Reshaping the interface of a minibinder for the kinase HipA

The starting design is a 63-residue minibinder that lays two helices and an N-terminal loop against part of the bacterial serine/threonine-protein kinase HipA. All structures and changes in binding described here are computed, not measured.

Target sequence: MRAMEIYYKGMLAGTLKEIHRTQYVFRYDDIYFNDSNKPAISLTLPKNQQEYSSPYLFPVFFNMLSEGVNRTLQCTHLRIDEDDHFGLLAATAQYDTIGALTVKPMVDG

Starting binder sequence: MSEDDEPIYSAEDLEFQLRRILRGIRLLLEGRIPNESAPDYARELARSIRLFERQVERRRRAQ

Predicted structure:
């Protein structure tokens, strides 16, 4: 199981977990979820529900990945399988992305 | 539950949503989505576009 924190505009919005390669769970942070002034991170993940499950990486996170030549170069330099989308996200999306979402990998020691 | 139960989002927040939707469409058209997942991704992108349109209309009504 792998997990990362999801930040929107620098605010902790929730946690994304890969239970295994065909099961992903996103859960809004309790404070972020209960703050009516904070928007959902995706229009398809509204804050009328705190937790979502999916057999594939949610499109909101998949859409944060680099495309074209940049993605290939990232995978080569990082030695990450291009099909390991969760791993690539964790390694590359800790800083500014096109939709104000960033991630912070969670290390479970 | 009705989509009108969501708050009306700011223009800035909606712009970030739009940027991500457009990236998703591009990835789908470039064949970057696994074939077995592509129909589900396309359906979710279409839903995102409809929800975006509804947010724009709600903002217009609230002016």

Along the binder's first helix, Glu12 and Asp13 form salt bridges with target Lys9, Phe16 rests against target Tyr8 and Ala100, and Gln17 hydrogen-bonds to the backbone of target Ile41 and Leu43. Farther on, binder Arg20 reaches toward target Val60 and Leu101, and binder Arg23 pairs with target Glu67. The second helix brings binder Tyr41, Glu44, Arg47 and Leu51 against a surface formed by target Leu43, Thr44, Pro59 and Phe62. Each round makes one substitution in the reference, the best design so far, which at first is this one.

Round 1 tests Asp4Glu. With this substitution, the modelled complex appears about as stable as the reference, which is retained. Position 4 lies in the binder's N-terminal loop, and neither side chain makes a lasting contact with the target, so an extra methylene group presumably has little to act on.

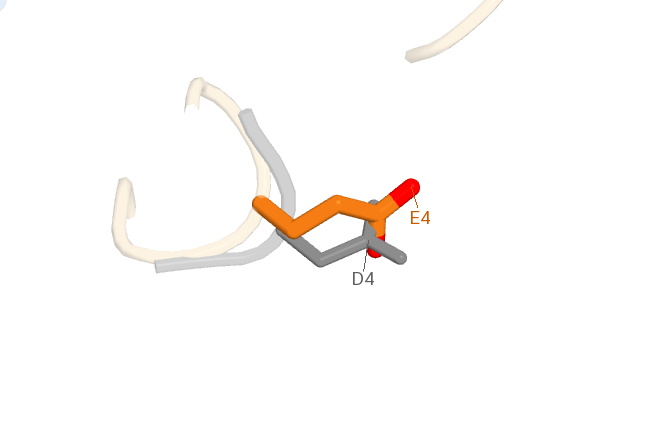
Asp4Glu, with the old side chain gray and the new one orange; target residues, blue in other close-ups, are too distant to be drawn. Dashes in these pictures mark polar contacts in a single prediction; the text goes by what most predictions agree on, which may be fewer bonds.

Round 2 tests Glu12Leu. According to the model, it likely diminishes binding, and it is set aside. Glutamate on the first helix both leans on target Lys9 and pairs with its charge, whereas leucine only grazes it. The cost may come from replacing a negative charge beside the lysine with a hydrophobic group that finds little to cover.

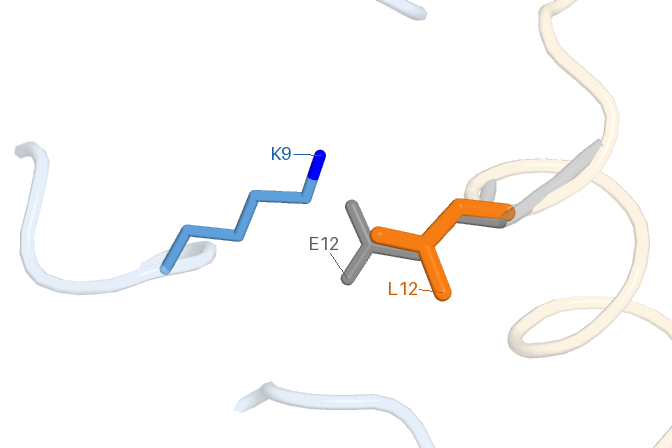
Glu12Leu beside target Lys9.

Round 3 places Glu44Arg in the reference, where it seems unfavorable to predicted binding and is not kept. On the second helix, glutamate hydrogen-bonds to target Thr44 and lies against both that residue and Pro59. Arginine keeps the proline contact but leaves the threonine to bond with target Ser54. The longer, positive side chain appears poorly matched to the threonine site, and its new bond evidently does not compensate.

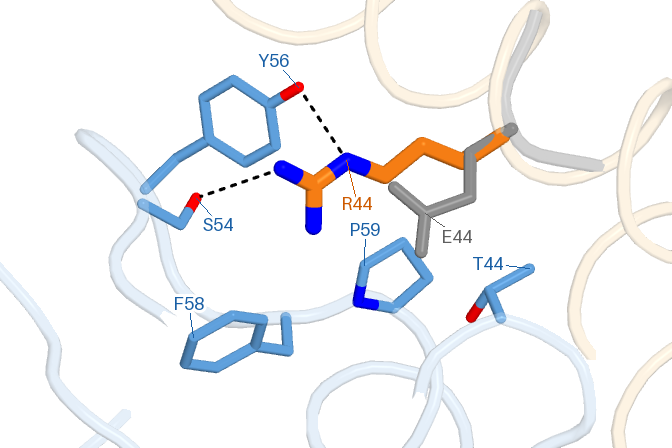
Glu44Arg with target Thr44, Ser54, Tyr56 and Pro59.

Round 4 tests Arg20Lys. In the prediction, it renders the binder less sticky toward the target, so the reference stands. Arginine hydrogen-bonds to the backbone of target Ile41 and Gly99 and contacts Val60 and Leu101. Lysine keeps the charge but lacks the branched guanidinium group that can span separate acceptors. That difference may matter, but the variant cannot be placed reliably on the target, so its contacts offer no explanation.

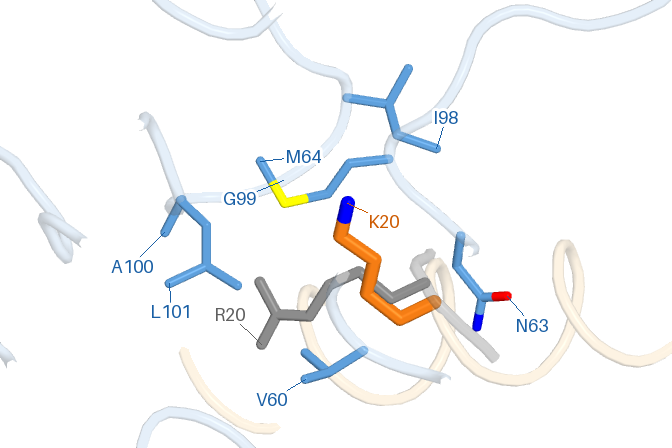
Arg20Lys with target Val60, Asn63, Gly99 and Leu101.

Round 5 tests Arg20Gln. The variant is predicted to be affinity-enhancing and becomes the reference. Glutamine gives up the arginine's contacts with target Ile41, Val60, Gly99 and Leu101, and uses its side chain to hydrogen-bond with target Asn63, previously bonded through the binder backbone. Binder Arg23 and Leu27 also gain interactions with that asparagine, and binder Phe16 reaches target Leu101, although some other contacts are lost. A smaller, neutral side chain may let the first helix settle more comfortably.

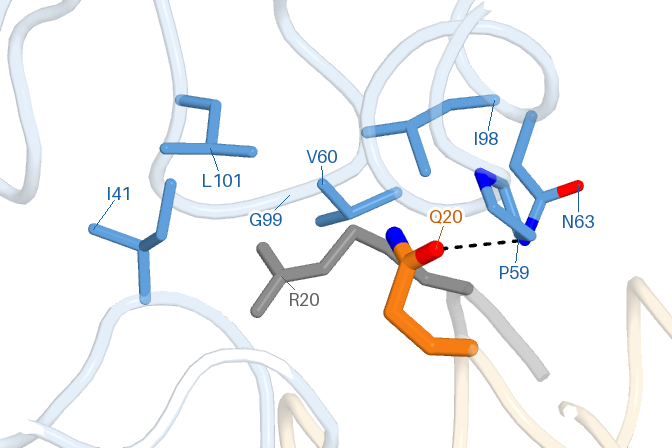
Arg20Gln with target Ile41, Val60, Asn63, Gly99 and Leu101.

Round 6 tests Asp4Glu again, now alongside Gln20. Carrying it, the computed complex looks about as stable as the reference, and Asp4 stays. As before, neither acid at this loop position holds on to any target residue.

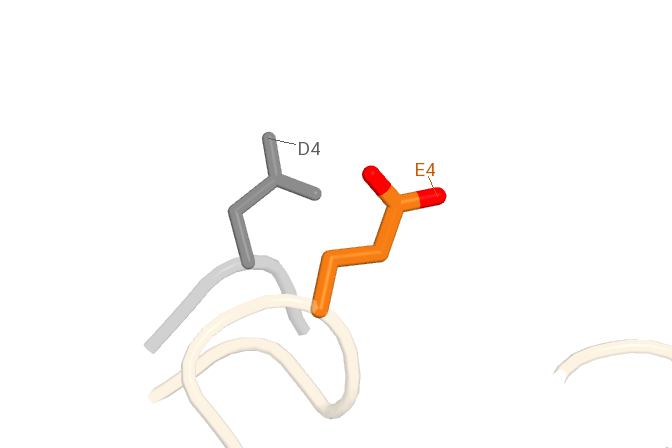
Asp4Glu, with no target residue near enough to be drawn.

Round 7 tests Leu51Phe. From what the model says, it likely diminishes binding greatly, and leucine is retained. Near the end of the second helix, leucine sits against target Leu43 and Thr44, while phenylalanine contacts only Leu43. Binder Glu44 and Arg47 also lose their hydrogen bonds to target Thr44. The larger, rigid ring probably fits this spot badly enough to disturb the neighboring turns of the helix.

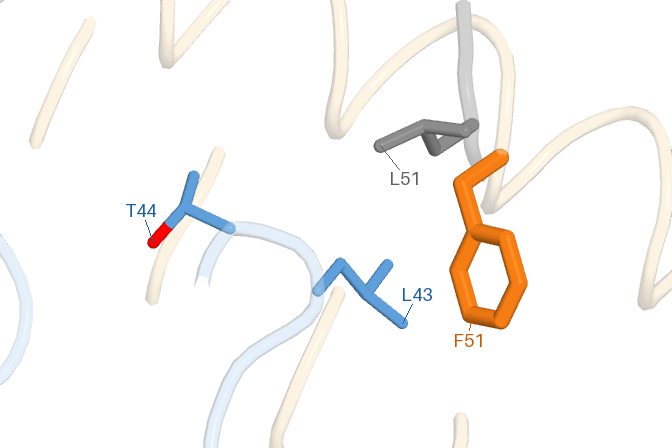
Leu51Phe with target Leu43 and Thr44.

Round 8 introduces Gln20Tyr, which seems unfavorable to modelled binding and is dropped. Tyrosine touches a broad patch, including target Met64, Ile98 and Gly99, and hydrogen-bonds to the backbone of target Ala100 and Leu101. However, the side-chain bond to target Asn63 gives way to a backbone one, and binder Phe16 loses contact with target Tyr8 and Leu101. The ring seems to gain its contacts at a neighbor's expense.

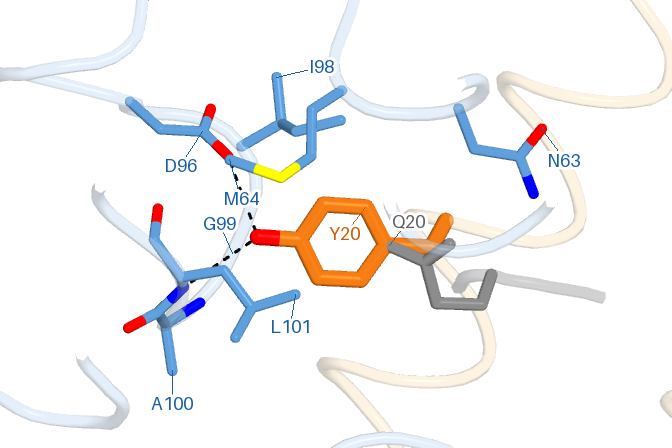
Gln20Tyr with target Asn63, Met64, Ile98, Ala100 and Leu101.

Round 9 tests Glu44Asp. It is predicted to make the binder stickier toward the target, and it joins Gln20 in the reference. Aspartate keeps the same hydrogen bond to target Thr44 and the same contacts with Thr44 and Pro59. Elsewhere contacts are only lost, including the salt bridge from binder Arg23 to target Glu67, so the contacts do not explain the gain. Possibly the shorter acid does the same job while giving up less conformational freedom.

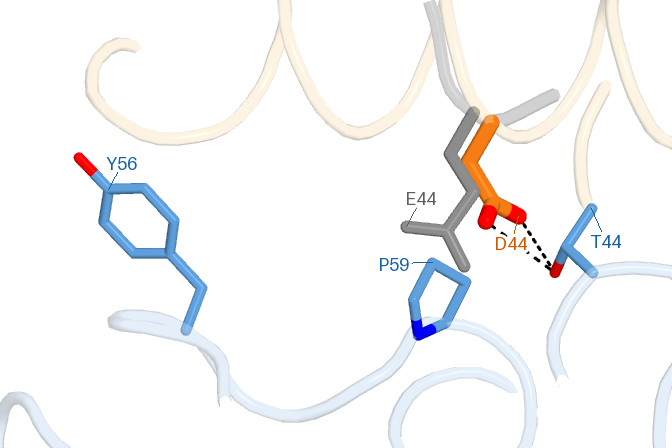
Glu44Asp with target Thr44, Tyr56 and Pro59.

Round 10 tests Glu12Asp. The variant is computed to be roughly affinity-preserving, and Glu12 stays. The shorter acid loses the salt bridge to target Lys9 and scarcely reaches it, while binder Arg23 regains its pairing with target Glu67. Leucine also lost the lysine bridge but fared worse, which suggests that a polar or negative side chain here matters more than the bridge itself.

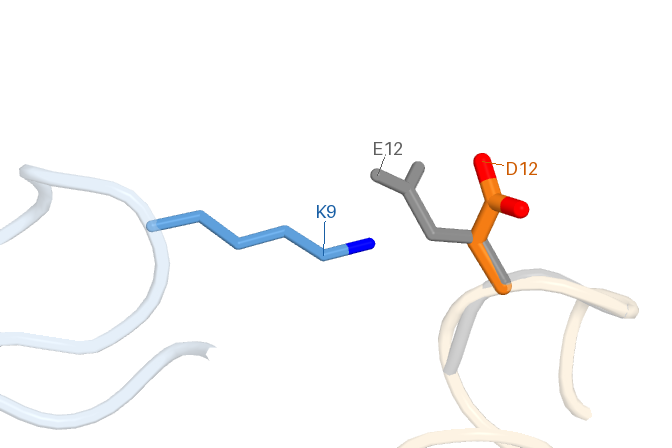
Glu12Asp beside target Lys9.

Round 11 tests Ser37Gln. The variant's predicted affinity probably stays level with the reference, which is unchanged. Near the start of the second helix, both side chains lie against target Tyr56. The longer amide finds no hydrogen-bond partner on the target, so it apparently adds little to what serine supplies.

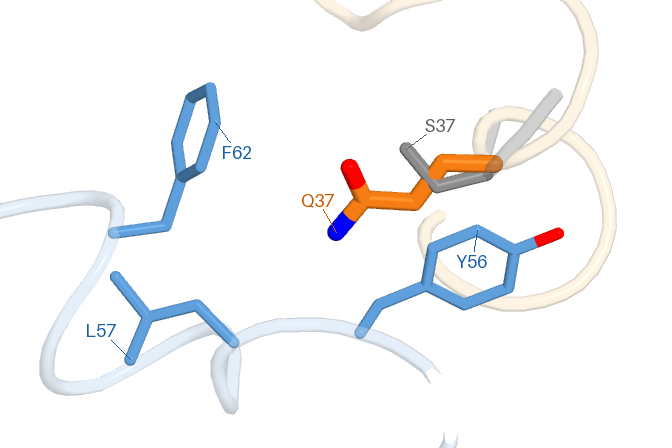
Ser37Gln with target Tyr56, Leu57 and Phe62.

Round 12 tests Phe16Val. With it, the modelled complex appears far less stable than the reference, and phenylalanine is kept. The ring spans target Tyr8, Gly99, Ala100 and Leu101, but valine reaches only Gly99 and Ala100. Hydrogen bonds from binder Gln20 to target Asn63 and from binder Asp44 to target Thr44 vanish too. These distant losses suggest that the large aromatic side chain helps seat the whole binder. Valine's poor helix propensity may add to the cost.

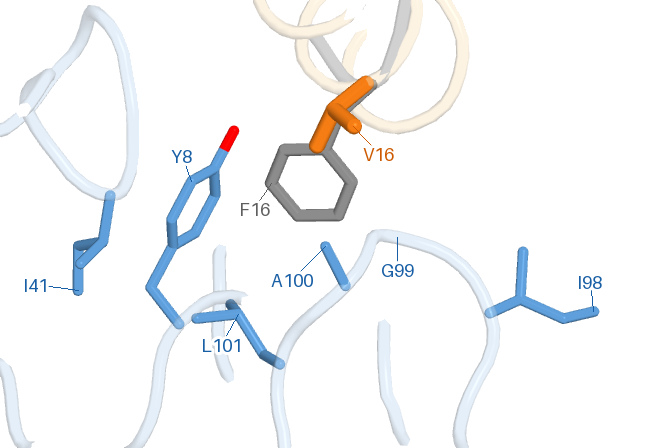
Phe16Val with target Tyr8, Gly99, Ala100 and Leu101.

Round 13 places Glu6Phe in the reference, where it seems inconsequential for predicted binding and is not adopted. Both loop residues contact target Pro46. Phenylalanine gives up a hydrogen bond to the backbone of target Lys47 and touches Asn48 instead, while binder Tyr9 loses its bond to target Ala40. The new packing may roughly offset the lost polar interactions.

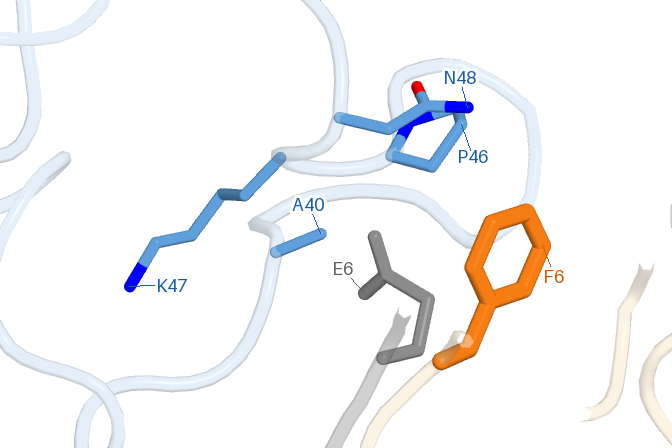
Glu6Phe with target Ala40, Pro46, Lys47 and Asn48.

Round 14 tests Asp5Tyr. The variant's computed affinity probably rises above the reference, and it takes over that role. Aspartate only brushes target Asn48, whereas tyrosine lies against both Lys47 and Asn48. Binder Pro7 also comes to rest on target Asn37, Lys38 and Pro39, although binder Glu6 leaves target Pro46. The broad ring plausibly anchors the N-terminal loop in a position where more of it meets the target.

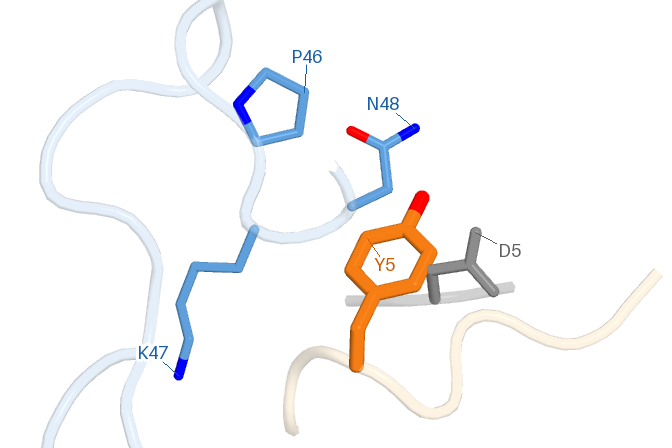
Asp5Tyr with target Pro46, Lys47 and Asn48, the old binder superimposed on the new pose.

Round 15 tests Arg23Met. In the model it leaves the binder about as sticky as before, and arginine remains. In the current reference, this first-helix arginine hydrogen-bonds to the backbone of target Asn63 and Leu65 and again pairs with Glu67. Methionine simply rests against Asn63 and Glu67. The polar interactions may bring little net benefit, since forming them means stripping water from charged groups.

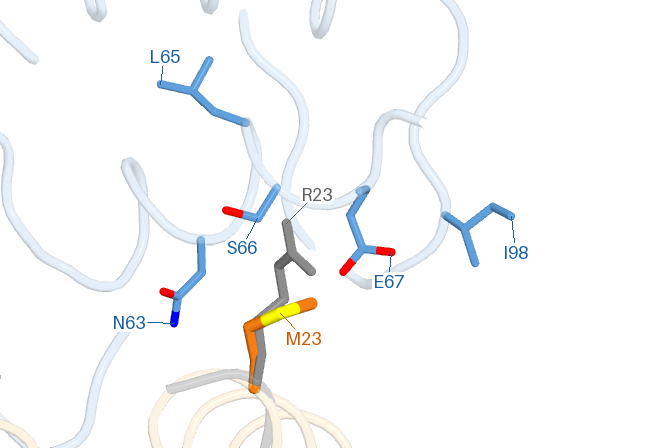
Arg23Met with target Asn63, Leu65 and Glu67.

Round 16 tests Asp40Ala. The variant is predicted to be essentially affinity-preserving, and the reference holds. On the second helix, aspartate makes only glancing contact with target Tyr56, while alanine sits against it. Binder Arg26 also gains a salt bridge with target Glu67, but neither addition appears to count for much.

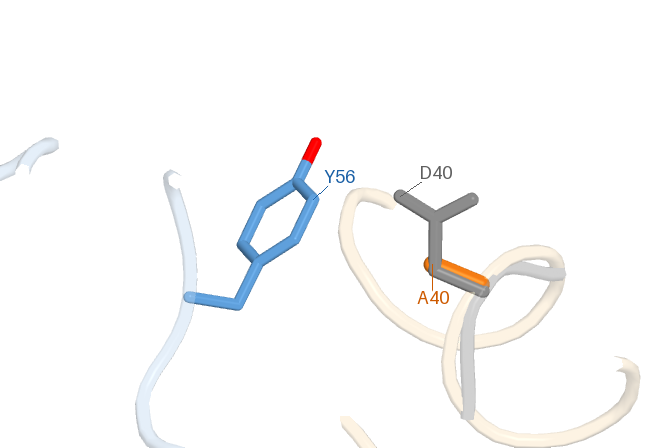
Asp40Ala beside target Tyr56.

The best design overall is Asp5Tyr/Arg20Gln/Glu44Asp. Its predicted binding is far better than that of the starting design, and its interface is modelled with confidence.

Final binder sequence: MSEDYEPIYSAEDLEFQLRQILRGIRLLLEGRIPNESAPDYARDLARSIRLFERQVERRRRAQ

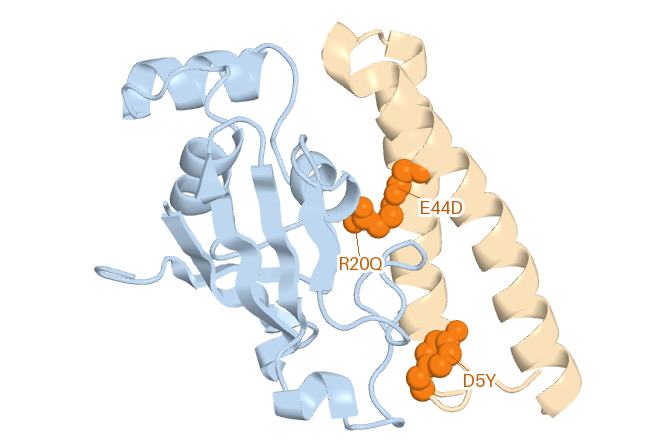
The final complex, with the target pale blue, the binder pale orange and the substituted side chains Tyr5, Gln20 and Asp44 as orange spheres.

Against this target, the predictions favor two well-fitted hydrophobic anchors on the binder: an aromatic ring at position 16 against target Tyr8, Ala100 and Leu101, and leucine at 51 against target Leu43 and Thr44. They also favor modestly sized polar residues, with glutamine at 20 bonding to target Asn63 and aspartate at 44 bonding to target Thr44. Tyrosine at 5 extends the interface along the loop, and either acid suits position 12, near target Lys9. Binder Asp13 and Gln17 make the same polar contacts in the starting and final designs, but their contribution is untested.

Binder positions 4, 6, 23, 37 and 40 tolerate the substitutions tried without predicted gain. The predictions weigh most heavily against shrinking Phe16 to valine or enlarging Leu51 to phenylalanine. They also disfavor leucine at 12, arginine at 44, and long basic or bulky aromatic side chains at 20, even where those touch more of the target.